Client: The site centres on an arginine that reaches from a strand of the target to the binder's backbone. The target is a DUF3993 domain-containing protein from Bacillaceae, and the design is a 63-residue minibinder.

Target: MIKKFFVLLLVFQATCFPVTANSACYDLLNKKVQEDIQTSYPFLKNLMKKDNAWNYDYEDLIKMGLPIGKKDSHLDSMISLFSGTNIGEKRLIITSGKYSEKWGNSFTGYIFYKEINGLNVLIKIKRGPEKWEVVEKSKVRGRYITLREIYKNCGQREIGN

Starting binder: MNFKGYKSEEDAEEYLEERLEHFAEIFPDASPARLFTILGSFSPDLNEDVLKVIKKVVEEYFK

Computed backbone of the complex, before any changes:
């Protein structure tokens, strides 16, 4: 039985169940990081308005690659582009180009993340014959965001950016 | 019939149907356009004939 007892839950959260606090703090971190990235690359917001575009994280890619009978070099190459050090999540948008009135037949992706040093990275990729291939890599100076700064404010009332 | 890496068009269709069901389970609210895009992004040996099978498989799933 789950009693999200509102007064009791407040007391429990004030006594800090780390899992709950960590989840909320990580969500706040990711929100701040993604907002800043979209300031550097505002076209990402418009891209997500397409009905054939979708936003993926690392866990989504891992789930897609769960056991299949055939080796998938395109998925493997995509997953390998998610390696490296970053603050918050790396995210991916995949879209298809328009193919007449139906669906596209050219597949493009954008991997974006924030480096620990505050640079906002965008990697444009294209589906090649055997793997996803990097077309262009951009870096733009963004806000410097740290876990320490986020954790100071998480679990309390939100303080401005 | 240009289905390299598959034994036949029928074999490609069976494989792509299985993959579609897998992706649809992961993304249960995905539109046909999104599932088409996922399948096209990660299916092996992609060409226009395979894309036609992908479109067919997606359309059958939503009929």
């Amino acid at each position: 039985m789950i009693k999200k007892f509102f007064v009791l839950l407040l007391v429990f959260q004030a006594t800090c169940f780390p899992v709950t606090a960590n989840s909320a703090c990580y969500d706040l971190l990711n929100k701040k990081v993604q907002e800043d990235i979209q300031t550097s690359y505002p076209f990402l917001k418009n891209l997500m308005k397409k009905d054939n575009a979708w936003n993926y994280d690392y866990e989504d890619l891992i789930k897609m690659g769960l056991p299949i009978g055939k080796k998938d070099s395109h998925l493997d190459s995509m997953i390998s582009l998610f390696s490296g050090t970053n603050i918050g999540e790396k995210r991916l948008i995949i879209t298809s180009g328009k193919y007449s009135e139906k669906w596209g037949n050219s597949f493009t992706g954008y991997i974006f993340y924030k480096e620990i040093n505050g640079l906002n990275v965008l990697i444009k990729i294209k589906r090649g014959p055997e793997k996803w291939e990097v077309v262009e890599k951009s870096k733009v100076r963004g806000r410097y965001i740290t876990l320490r700064e986020i954790y100071k404010n998480c679990g309390q009332r939100e303080i401005g950016n | 019939m240009n289905f390299k890496g598959y034994k036949s068009e029928e074999d490609a269709e069976e494989y792509l149907e299985e993959r579609l069901e897998h992706f649809a389970e992961i993304f249960p609210d995905a539109s046909p356009a999104r599932l088409f895009t996922i399948l096209g992004s990660f299916s092996p040996d992609l060409n226009e004939d395979v894309l036609k099978v992908i479109k067919k498989v997606v359309e059958e799933y939503f009929k």

How do they fit together?

Consultant: Every structure and every effect on binding here is a computed prediction, with nothing measured. That arginine, Arg127, hydrogen-bonds to the backbone of binder Gly40, Ser41 and Ser43, where helix 2 ends. Helix 2 lies against target strand residues including Trp54, Ile94 and Phe107, while helix 1 covers target Met64. Each design modifies the incumbent, the best so far.

Client: What does Gly40→Met + Ser41→Gln do?

Consultant: Computed binding holds about level. Position 40 trades its backbone bond to target Arg127 for packing against Phe107. Gln41 also lets go of Arg127, but hydrogen-bonds to target Tyr56. Gains may offset losses, and the start remains the incumbent.

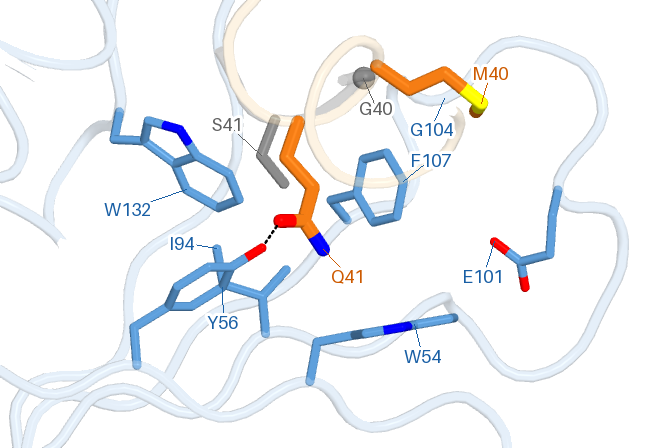
Gly40→Met + Ser41→Gln, with old side chains gray, new ones orange, and target residues including Tyr56, Phe107 and Trp132 blue. These views use one predicted model apiece and draw its polar contacts as dashes; the text counts only contacts that most of the models share.

Client: And Ser41→Pro + Leu46→Ile?

Consultant: That design is expected to be a weaker binder. Pro41 keeps the backbone bond to target Arg127 but loses the one to Trp132. In the following loop, Ile46 still touches target Arg127 but misses Phe107, which leucine reaches. Either loss could matter.

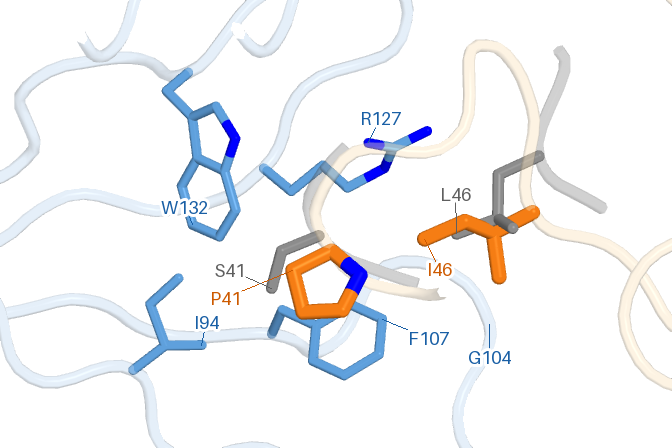
Ser41→Pro + Leu46→Ile beside target Phe107, Arg127 and Trp132.

Client: How about Ser31→Val + Gly40→Pro?

Consultant: Computed binding goes down sharply, and the binder cannot be placed reliably. Loop residue Ser31 only grazes target Asp51, whereas Gly40 bonds to Arg127. Proline may distort that end of helix 2, though its effect is not isolated.

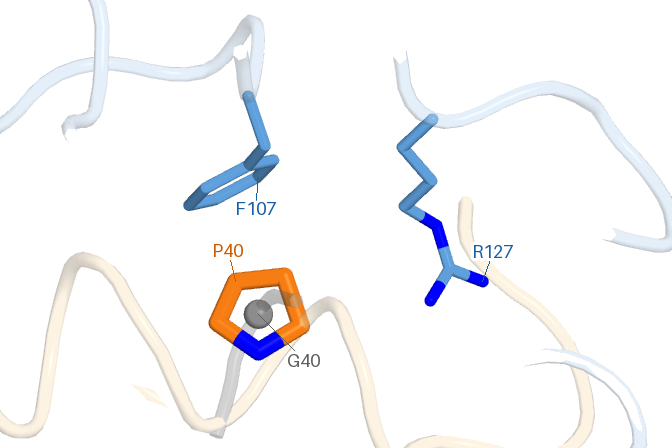
Gly40→Pro laid onto the earlier pose, with target Phe107 and Arg127.

Client: What happens with Tyr6→Phe?

Consultant: Computed binding goes down, and the binder sits differently. Neither ring makes lasting contact with the target from this loop, so the contacts don't explain the cost of removing the hydroxyl.

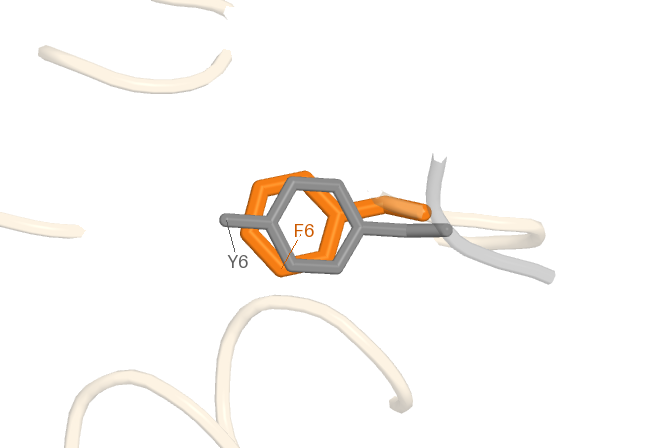
Tyr6→Phe, with the old binder laid onto the new pose and no target residue close enough to draw.

Client: What about Phe27→Tyr + Arg34→Lys?

Consultant: A weaker binder is expected. In the loop after helix 1, Tyr27 hydrogen-bonds to target Asp60 and touches Trp54, but gives up phenylalanine's packing against Tyr56. Lys34, in helix 2, keeps target Trp54 and adds Asp51. New contacts need not repay those they displace.

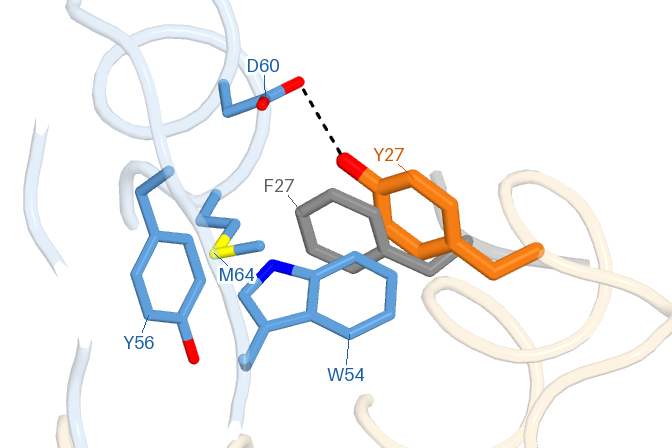
Phe27→Tyr among target Trp54, Tyr56, Asp60 and Met64.

Client: How does Gly40→Asp + Ser43→Gln fare?

Consultant: Computed binding goes down, with no dependable bound arrangement. An acid near target Arg127 might look attractive, but the original residues engage it through their backbone, and the new side chains may disturb that fit.

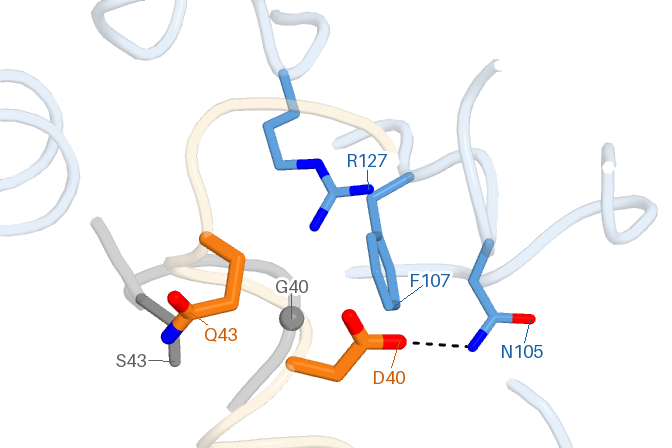
Gly40→Asp + Ser43→Gln with target Asn105, Phe107 and Arg127.

Client: And Gly40→Tyr + Ser43→Glu, at the same positions?

Consultant: This is expected to be a far weaker binder. Its placement is too uncertain to read contacts from, though disruption of the same backbone bonds to target Arg127 is plausible.

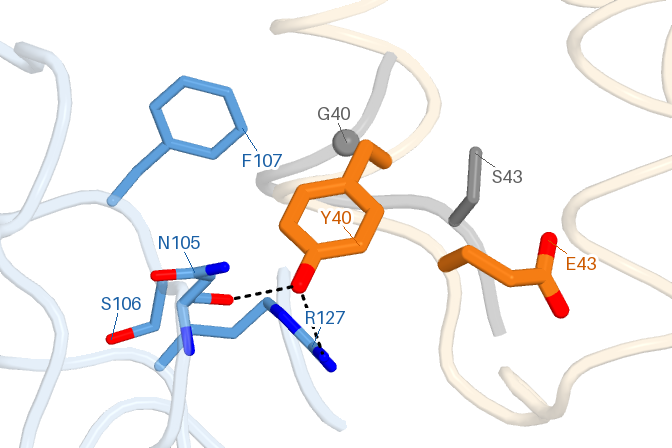
Gly40→Tyr + Ser43→Glu with target Asn105, Ser106, Phe107 and Arg127.

Client: What comes of Thr37→Gln + Ser43→Ala?

Consultant: Computed binding goes up, making this the incumbent. In helix 2, Gln37 keeps threonine's hydrogen bonds to target Ser96 and the Asn52 backbone, adds one to the Ile94 backbone, and touches Trp54. Its longer reach may suit these polar groups. Ala43 retains the backbone bond to target Arg127, which needs no serine hydroxyl. Neither edit can take sole credit.

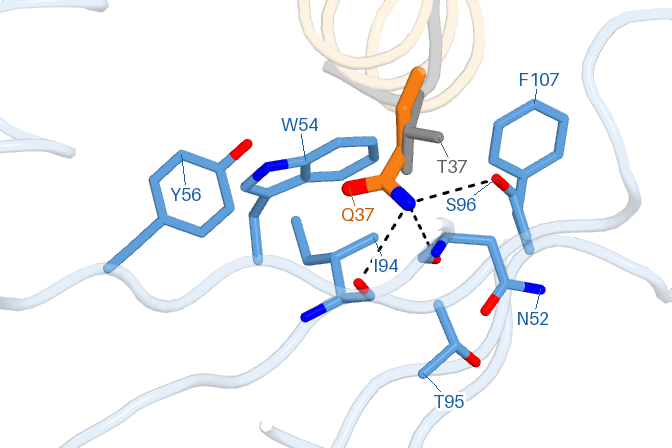
Thr37→Gln among target Asn52, Trp54, Ile94 and Ser96.

Client: What does Gln37→Asn + Gly40→Thr do from there?

Consultant: Computed binding drops steeply, and the binder shifts position. Asn37 now bonds to the backbone of target Lys63 and Leu66, while Thr40 has no stable partner. The shorter amide may fall short of glutamine's partners, or branched threonine may fit poorly in glycine's place.

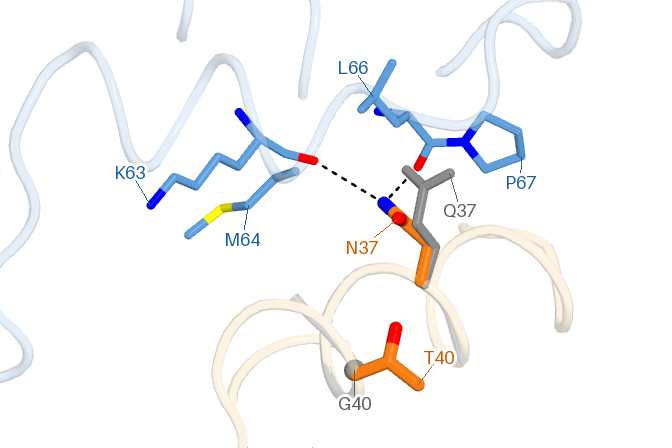
Gln37→Asn + Gly40→Thr, with the old binder laid onto the new pose near target Lys63, Met64 and Leu66.

Client: And Arg34→Gln alone?

Consultant: It is expected to be a stronger binder and becomes the incumbent. Gln34 stays against target Trp54, though arginine's bond to the Asn55 backbone goes. Binder Phe27, Ala30 and Ile38 now meet Trp54, while Ala33 and Gln37 leave it. The smaller, neutral side chain may let the binder settle better around that ring.

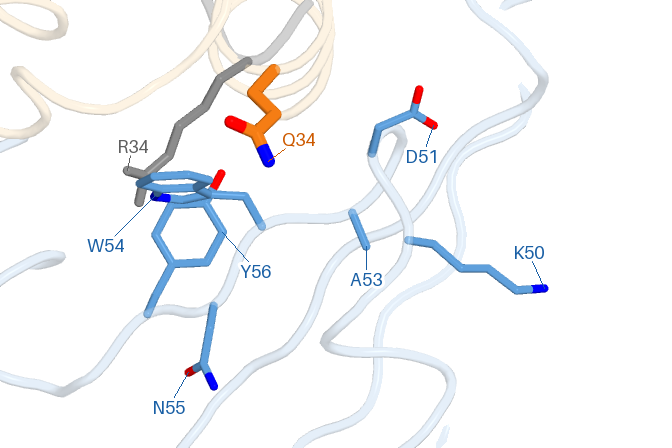
Arg34→Gln beside target Ala53, Trp54 and Asn55.

Client: How about Gln37→Tyr?

Consultant: Computed binding goes down. Tyrosine rests against target Asn52 and Ser96, losing the bond to the Ile94 backbone and the packing with Ile94 and Phe107. A rigid ring probably cannot go where the flexible amide does.

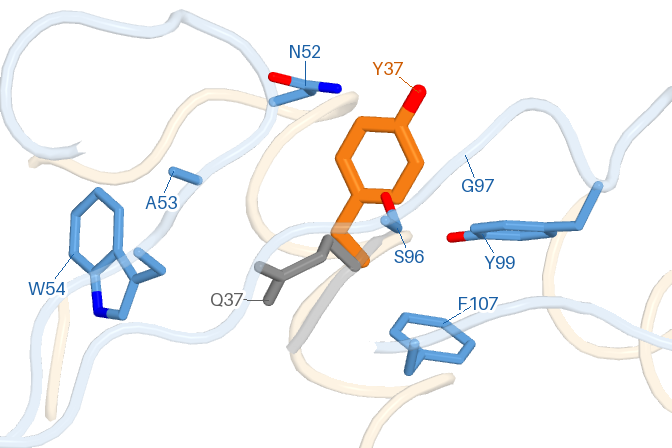
Gln37→Tyr with target Asn52, Ser96 and Phe107.

Client: What about Gln34→Trp + Leu46→Tyr?

Consultant: A much weaker binder is expected, and no trustworthy placement emerges. Gln34 lies against target Trp54, and Leu46 against Phe107 and Arg127, so a large ring could crowd either spot.

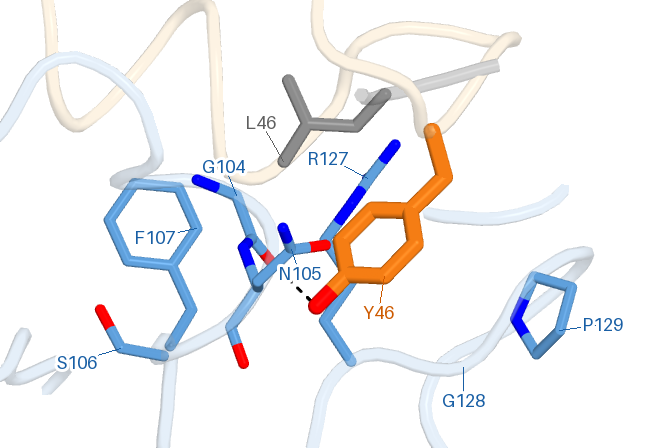
Leu46→Tyr with target Asn105, Phe107 and Arg127.

Client: What is the effect of Ala33→Val?

Consultant: Computed binding is essentially unchanged, so alanine stays. From helix 2, alanine just brushes target Asp51 and Tyr99, and valine Asp51 and Asn52. The extra bulk seems to find little to hold.

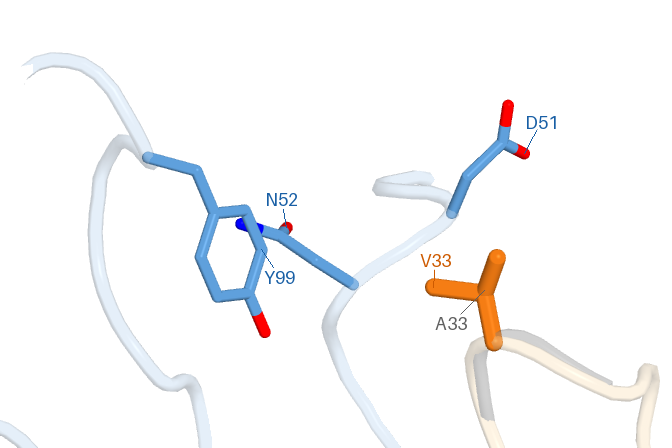
Ala33→Val near target Asp51, Asn52 and Tyr99.

Client: And Leu46→Asp?

Consultant: It sends computed binding down. Asp46 forms a salt bridge with target Arg127 and touches Gly104, but abandons Phe107. The earlier isoleucine also misses that ring, suggesting that leucine's nonpolar packing is worth more here than a charge pair.

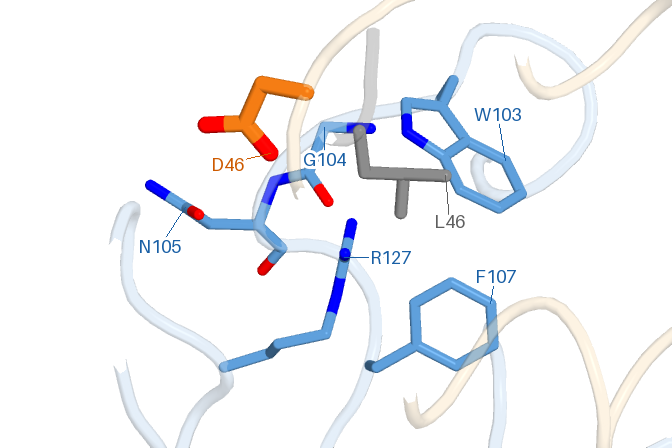
Leu46→Asp beside target Gly104, Phe107 and Arg127.

Client: How does His22→Ala + Phe27→Arg fare?

Consultant: Computed binding goes down a long way. His22, in helix 1, bonds to the backbone of target Lys63 and Leu66 and lies against Met64; alanine keeps none of this. Arg27 gains a salt bridge to target Asp60 and a bond to the Asn55 backbone, but sheds the packing with Trp54, Tyr56 and Met64. Both edits may contribute.

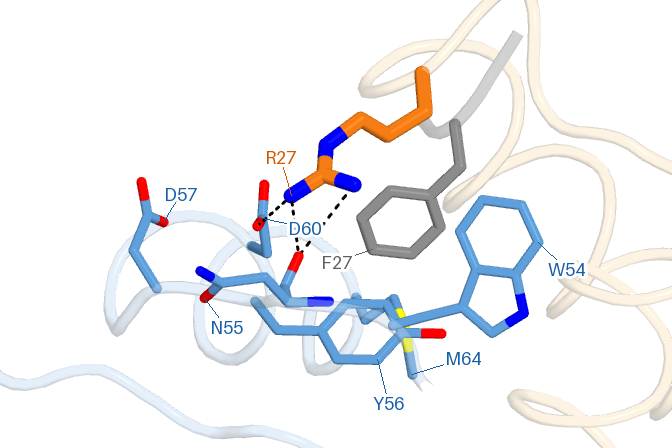
Phe27→Arg among target Trp54, Asn55, Tyr56, Asp60 and Met64.

Client: What happens with Phe23→Tyr + Ile38→Met?

Consultant: This design is expected to be a stronger binder, and both edits carry forward. Tyr23, in helix 1, meets target Met64 as phenylalanine does. In helix 2, Ile38 touches only target Trp54, whereas Met38 spans Trp54, Tyr56 and Met64. Flexible methionine may fill that hydrophobic patch better, though the pair is not separated. The gain comes despite binder Arg19 losing its salt bridge to target Asp72.

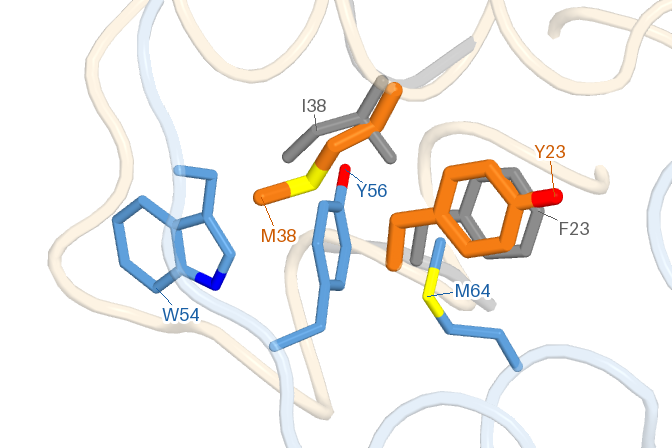
Phe23→Tyr + Ile38→Met with target Trp54, Tyr56 and Met64.

Client: And Leu35→Tyr + Val58→Ile?

Consultant: Computed binding stays about the same, so the incumbent stands. Position 35, in helix 2, has no consistent target contact either way, and Ile58, in helix 3, leans on target Tyr99 just as valine does.

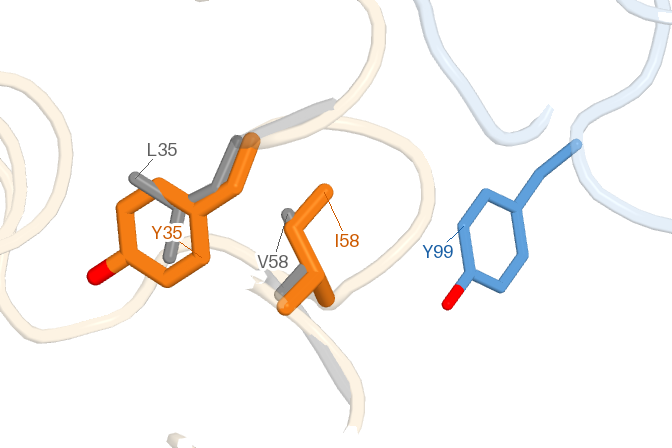
Leu35→Tyr + Val58→Ile with target Tyr99.

Client: Which design is best overall?

Consultant: The one carrying Phe23→Tyr + Arg34→Gln + Thr37→Gln + Ile38→Met + Ser43→Ala. It is expected to be a far stronger binder than the start, and its interface is predicted with confidence.

Final binder: MNFKGYKSEEDAEEYLEERLEHYAEIFPDASPAQLFQMLGSFAPDLNEDVLKVIKKVVEEYFK

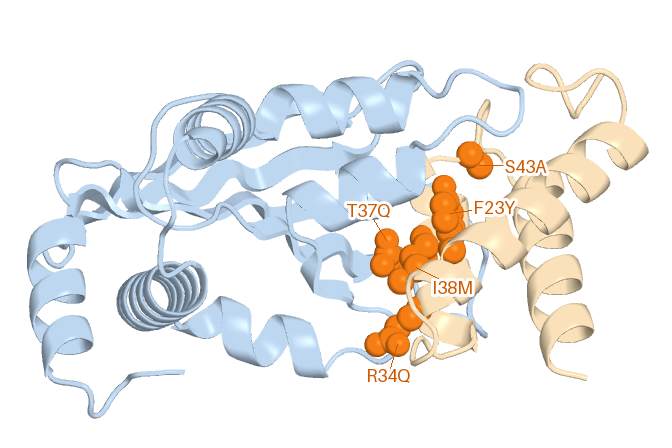
The whole final complex, with the target pale blue, the binder pale orange, and side chains that differ from the start as orange spheres.

Client: So what does this target want from a binder?

Consultant: The predictions favor nonpolar packing over target Trp54, Tyr56 and Met64, supplied by binder Phe27 and Met38, with neutral Gln34 beside Trp54. Binder His22 and Tyr23 also cover Met64, and the unedited Phe42 reaches target His74, Leu75 and Met78. At binder position 37 they favor a long, flexible amide, which in the final design hydrogen-bonds to target Tyr56 and the Asn52 backbone.

Around target Arg127, they favor backbone bonds from small binder residues, Gly40, Ser41 and Ala43, with Leu46 spanning that arginine and target Phe107. Replacing Gly40 looks risky, although it is never edited alone and methionine is tolerated alongside Gln41. The predictions disfavor trading packing for a salt bridge at binder position 46, and possibly 27. They also argue against tyrosine at 37, large rings at 34 and 46 together, the designs with proline at 40 or 41, and removing the hydroxyl of binder Tyr6, even though it lies outside the interface.